A phenylalanine on one of the target's strands sat in the middle of this site, ringed by hydrophobic side chains from the sheet of an 88-residue minibinder. The target was a bacterial restriction endonuclease type IV Mrr domain-containing protein, possibly just one domain of it. All structures and binding outcomes here were computed, and none came from an assay.

Target sequence: MKQGNEFWEFLINEFKSRYVVFEFKNYSEKIKQTQIYTTEKYLFQTALRNVGFIISRMGASTNAIKSAKGVLRETGKLIVNLTDYDLKEMLNMKDSGSEPSDYLFSIVDKFLLELEK

Starting binder: MKLAILYQTPEPDPEGIYRTLLAIKRKDPQNEERIYAAVIEVLEKTGEAKLYAYVPTDDGFEPLGPEEGEIFPSFDAAVEAAEKKFSN

Modelled complex:
Amino acid sequence: MKQGNEFWEFLINEFKSRYVVFEFKNYSEKIKQTQIYTTEKYLFQTALRNVGFIISRMGASTNAIKSAKGVLRETGKLIVNLTDYDLKEMLNMKDSGSEPSDYLFSIVDKFLLELEK
Amino acid sequence: MKLAILYQTPEPDPEGIYRTLLAIKRKDPQNEERIYAAVIEVLEKTGEAKLYAYVPTDDGFEPLGPEEGEIFPSFDAAVEAAEKKFSN
């Protein structure tokens, strides 16, 4: 089994998403819940666009994370917040011969587990 | 300086586009590592690429180049352009 395709197949099977969007933010503050809802609106405009990553340096506020969980429960859209720390970890994995997409998989899996608790 | 591919969509989307997330670590003069990033969209039918480059700031990731993306004839050309931008 090719390791790199496992995450993609997961996104297609669980979220019916043939798009993955990466949106970089230049904010001096943590991502707020209103910015989550703005991203959700964007995702609704195109069919099969159900997964997006917001990448920032300050990260997401607790309320933004709660809002992303609510969006997933109510609409099936997956909005994941990443930071430059996460990108650095993915680079370190690549340097050691591991697949960086496994990091993304672990983040999404953890996010989904937290929904059910 | 060489950008690393962090994730690349293995299939085109319904509009025929592959997306690739790339990044590189660079140390600033104070030996702090900062992350430079790029997203490259490639049209399956032509190979034409759009580059979205992002440089680190104290507050976030600032786009470097046009808001709608910079167009290149290929993925490799877009990667080379991003590497040049991040070297300056």

That phenylalanine was target F24, and around it lay binder L21, A37, V39, Y54 and F61. The binder's first strand rested against the target's helices, and the following loop ran past target W8 and Y19. Each round edited the running best, initially this starting design.

Round 1 tried I5V and P14A, and the variant was predicted to bind about as tightly as the start. Binder position 5 hydrogen-bonded to target K94 through the backbone, which valine could do just as well. Binder A14 traded proline's packing against target Y19 for a backbone hydrogen bond. Neither edit was kept.

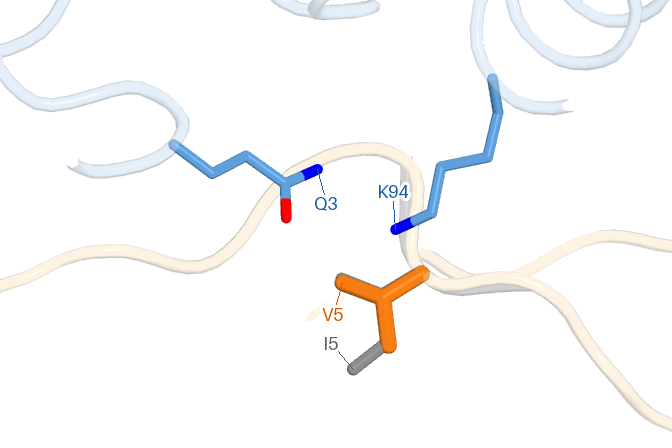
I5V beside target Q3 and K94, with the old side chain gray, the new one orange and target residues blue. In every panel, a dashed line is a polar contact in that particular model; some don't hold up in repeat predictions, and the text doesn't count them.

In round 2, modelled binding after L6I and Y7F was about the same. Binder I6 still met target M90 and L91 but no longer L87 or P100. The ring at binder position 7 kept target F7 and L104 while exchanging F22 and S101 for W8. This largely hydrophobic patch seemed to tolerate some rearrangement, and the starting design stayed.

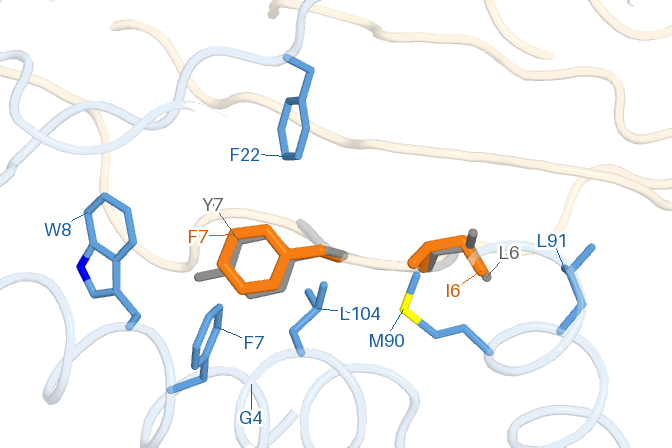
L6I and Y7F among target F7, W8, F22, M90, L91 and L104.

Round 3's edit, D59N, appeared to improve predicted binding. Binder D59 had simply leaned on target S28, whereas N59 formed backbone-to-backbone hydrogen bonds with target Y27 and S28. Binder T57 and G60 gave up their bonds to target N26, and binder P56 settled against target R57. Since the new bonds used the main chain, the neutral amide probably helped by changing how the loop sat. D59N was carried forward.

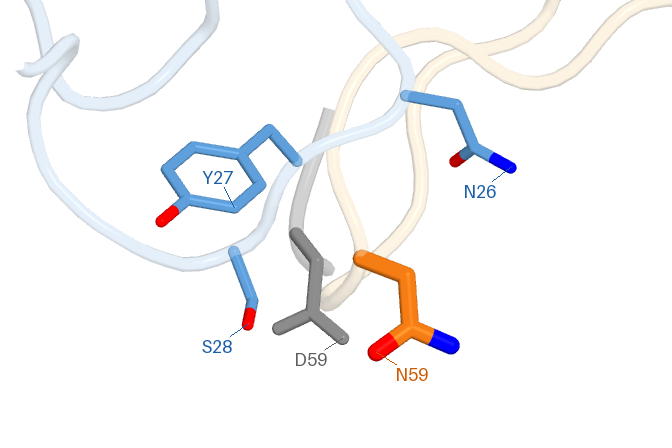
D59N next to target N26, Y27 and S28.

Following Y54W and F61Y in round 4, the binder was expected to hold on about as strongly as before. Binder W54 stayed against target F24. Binder Y61 filled the same pocket as the phenylalanine, lined by target F24, I55, S56, R57 and D84, and added a backbone bond to target N26. The larger aromatics fitted without clear benefit and were dropped.

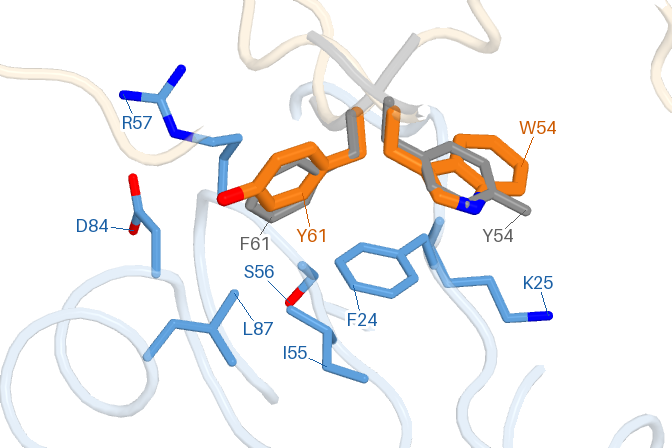
Y54W and F61Y with target F24, K25, I55, R57 and D84.

With P10M and F61H in round 5, the computed complex was likely no different in strength from the running best. Binder M10 took over proline's contact with target W8. Binder H61 kept target F24 and the backbone bond to target K25 but lost the rest of the pocket. Gains elsewhere, including a restored bond from binder T57 to target N26, may have compensated. Neither edit stayed.

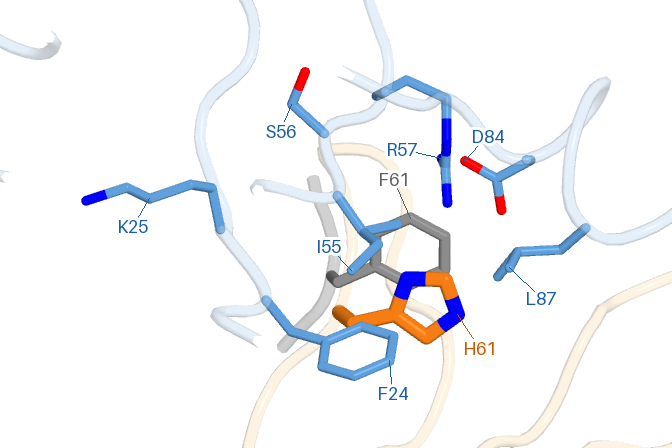
F61H with target F24, K25, I55, S56, R57 and D84.

Round 6 combined Y54L and E62D, and that variant was predicted to bind far less tightly than the running best. Binder L54 still touched target F24, and binder D62 even gained a hydrogen bond to target N26. Contacts with target S101, W8 and R57 slipped at binder Y7, T9 and P56, respectively, but these hardly explained so large a drop. The pair was discarded, with the blame unresolved.

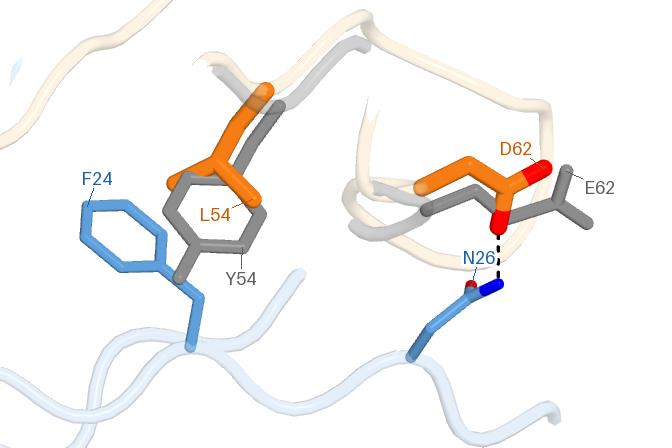
Y54L and E62D near target F24 and N26.

In round 7, computed binding after P14D and K25E was stronger. Binder P14 had rested against target Y19 and L48, while D14 formed a salt bridge with target R49. Binder E25 gave up lysine's contacts with target L91 and N92 for a salt bridge with target K88. Binder E11 also gained a hydrogen bond to target W8, and binder P12 a backbone bond to target R18. Matching acids to the target's basic residues was the likely benefit, though neither edit was tested alone. Both joined D59N in the running best.

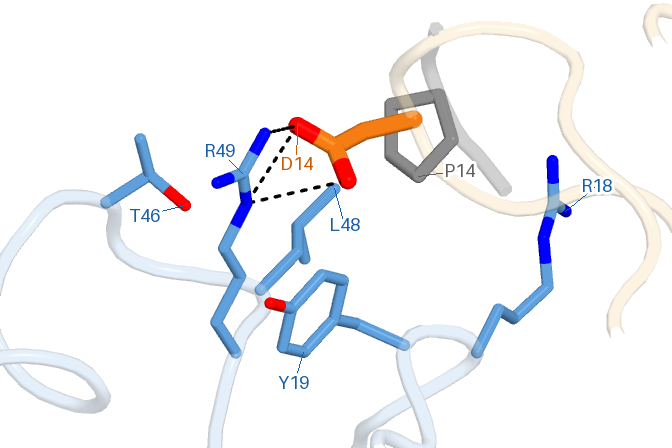
P14D among target R18, Y19, T46, L48 and R49.

G60V, in round 8, appeared to impair modelled binding. The glycine had only grazed the target, whereas valine pressed against target N26, Y27 and S28. However, binder N59 lost its backbone bonds to target Y27 and S28. Glycine allows backbone angles that a branched residue resists, so valine probably reshaped the loop. Glycine stayed.

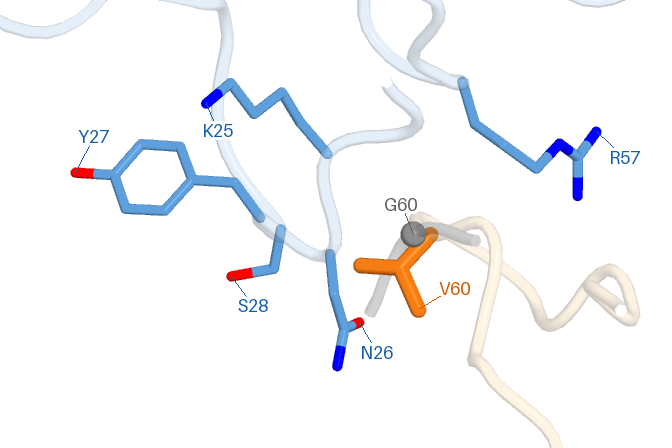
G60V beside target K25, N26, Y27, S28 and R57.

Following E11D and D13N in round 9, the binder was predicted to bind more weakly. Binder E11 had both lain against target W8 and hydrogen-bonded to it, but the shorter D11 scarcely reached it. Binder N13 kept the contact with target Y19. Lost reach at position 11 was therefore the more plausible cause, although the edits were not separated. Both were dropped.

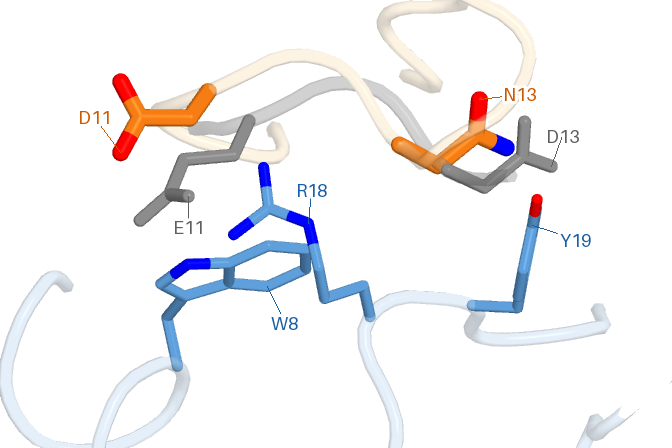
E11D and D13N with target W8, R18 and Y19.

Round 10 brought E15N and Y54R, and the modelled complex was likely about as tight as with the running best. Binder N15 lost the glutamate's salt bridge to target R49, perhaps cheaply because binder D14 still paired with that arginine. Binder R54 remained against target F24, suggesting that this position did not strictly need a ring. The running best was unchanged.

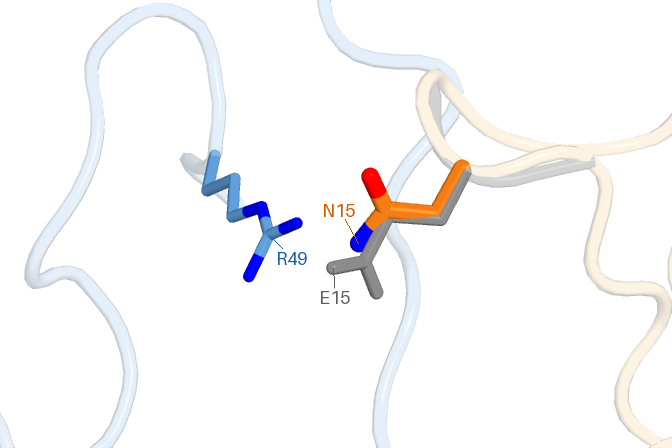
E15N beside target R49.

Round 11's variant, E11Q with R19F, was expected to bind less tightly than the running best. Binder Q11 still lay against target W8 but made no hydrogen bond, while binder F19 touched target Y19 as the arginine had. The salt bridge from binder D14 to target R49 also disappeared. Either polar loss could have mattered, and neither edit was retained.

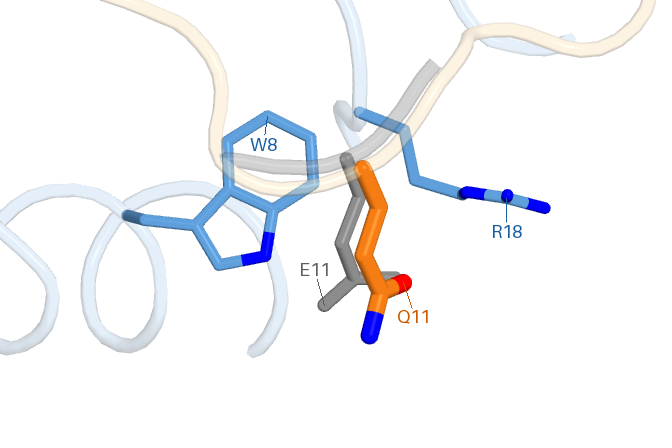
E11Q near target W8 and R18.

In round 12, predicted binding after Y7F and D14L was weaker. The phenylalanine kept the tyrosine's partners, target F7, F22, S101 and L104. Binder L14 exchanged the salt bridge to target R49 for hydrophobic contact with target L48, and binder E11 lost its hydrogen bond to target W8. Suspicion fell mainly on removing the acid, and the pair was set aside.

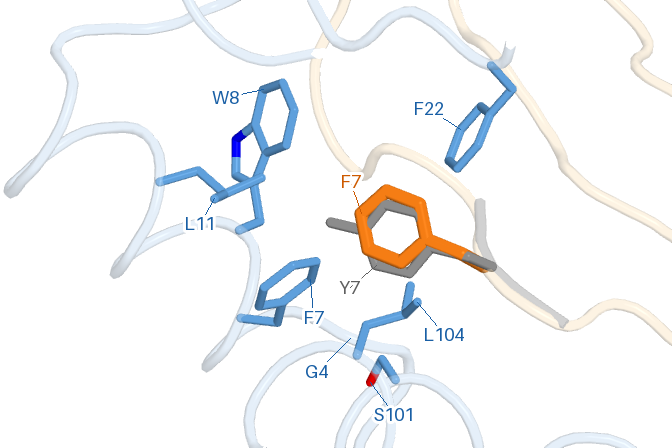
Y7F among target F7, W8, L11, F22, S101 and L104.

Y7V alone, in round 13, appeared to weaken computed binding. Valine reached target W8 and F22 but not F7, S101 or L104. Binder L6 also came away from target L87, and binder E11 from target W8. A small branched side chain apparently could not span the patch that a ring covered, so tyrosine stayed.

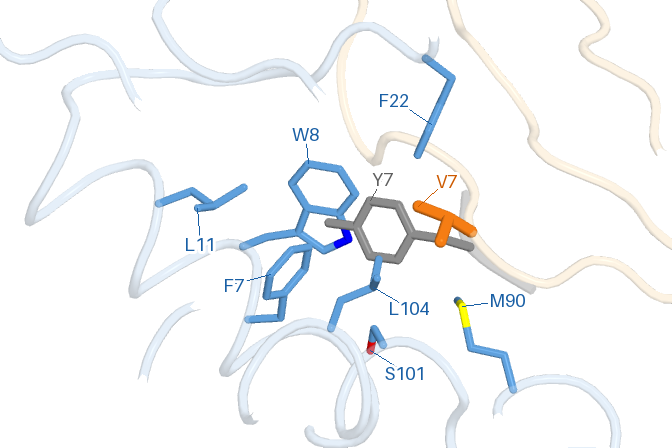
Y7V with target F7, W8, F22, M90, S101 and L104.

Following Y7F and D14E in round 14, the binder was modelled as binding about as strongly as before. The ring again kept its partners, and binder E14 touched target L48 with no salt bridge to target R49. This variant differed from round 12 only at position 14, which pointed to leucine as the earlier problem. Negative charge there may have mattered more than that particular bridge, and the bond from binder E11 to target W8 also survived this time. Neither edit was adopted.

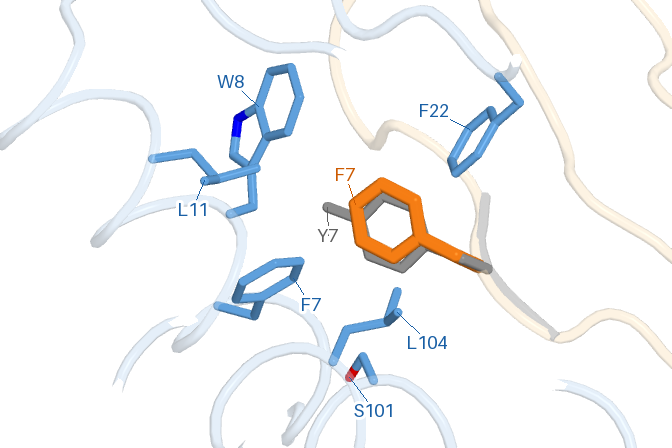
Y7F surrounded by target F7, W8, L11, F22, S101 and L104.

With E62L in round 15, the predicted complex was likely looser than with the running best. Binder E62 had rested against target N26, a polar neighbor that leucine only brushed. Distant contacts shifted too: binder K2 gained a salt bridge to target D95, while binder I5 and E11 lost their hydrogen bonds to target K94 and W8. The cost may thus have come from a wider change in seating. Glutamate stayed.

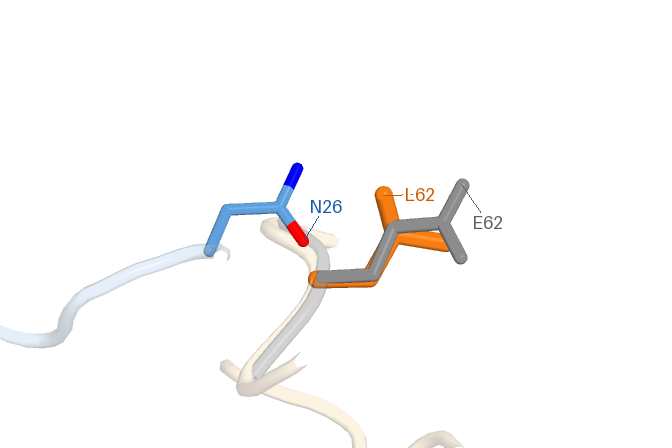
E62L next to target N26.

Round 16 tested F61A, which taken alone was predicted to bind far less tightly than the running best. The binder's ring had lain among target F24, I55, S56, R57 and D84, with its backbone bonded to target K25. Alanine offered only a backbone bond to target N26, and binder L21 lost touch with target F24 as well. Emptying the pocket probably loosened the center of the interface, and the edit was rejected.

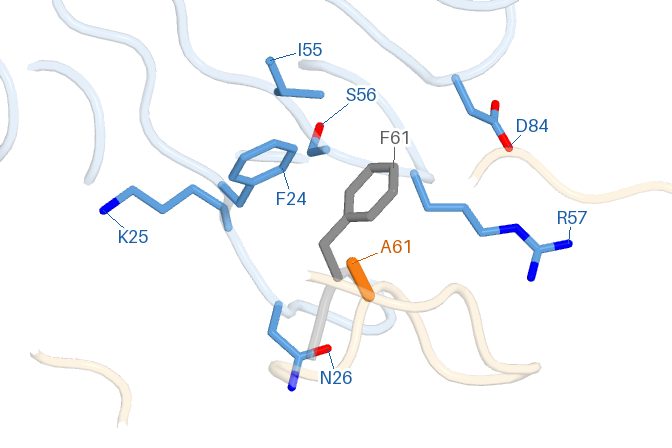
F61A with target F24, K25, N26, I55, S56, R57 and D84.

In round 17, computed binding after L21Q and F61A was far weaker. Binder L21 had covered target F22 and F24, next to the pocket occupied by binder F61. The variant could not be placed reliably on the target, so its contacts were unknown. F61A had already been very costly by itself, leaving the polar glutamine's share unclear. Neither edit was kept.

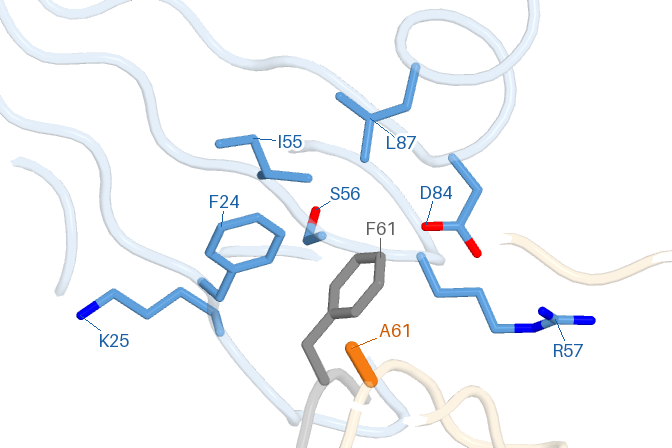
F61A and target F24, K25, I55, S56, R57, D84 and L87.

The overall best was the round 7 design, carrying P14D, K25E and D59N. It was predicted to bind far better than the start, with a confidently modelled interface.

Final binder: MKLAILYQTPEPDDEGIYRTLLAIERKDPQNEERIYAAVIEVLEKTGEAKLYAYVPTDNGFEPLGPEEGEIFPSFDAAVEAAEKKFSN

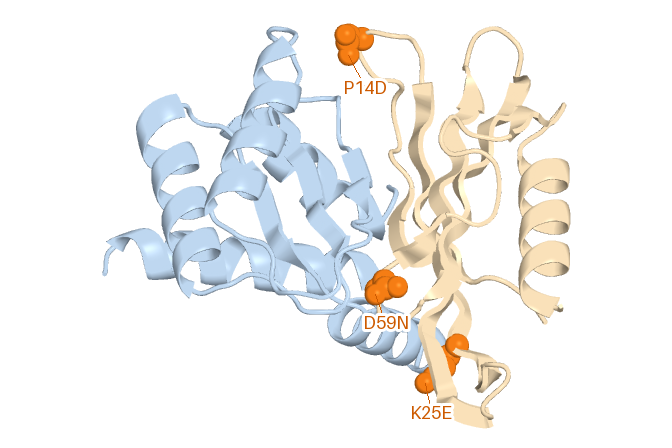
The whole final complex, with the target pale blue, the binder pale orange and the side chains from P14D, K25E and D59N as orange spheres.

For this target, the predictions favored a hydrophobic center with aromatic anchors at binder positions 61 and 7. Position 61 wanted a ring beside target F24: phenylalanine served, tyrosine and histidine were tolerated in paired edits, and alanine was very costly. Position 7 accepted tyrosine or phenylalanine against target F7 and L104, but not valine. Binder L6, L21 and I35 supplied further hydrophobic contact.

Around that center, the predictions favored acids at binder positions 14 and 25, facing target R49 and K88, a gain seen only with both introduced together. They also favored keeping binder E11, whose hydrogen bond to target W8 was missing from every reliably placed variant that fared worse after round 7, although that did not prove cause. Along the target loop from K25 to S28, the preferred binder residues were N59, G60 and E62. The changes to avoid were stripping the ring from either anchor, putting valine at position 60, and swapping the acids at 14 or 62 for leucine, along with the combination of Y54L and E62D.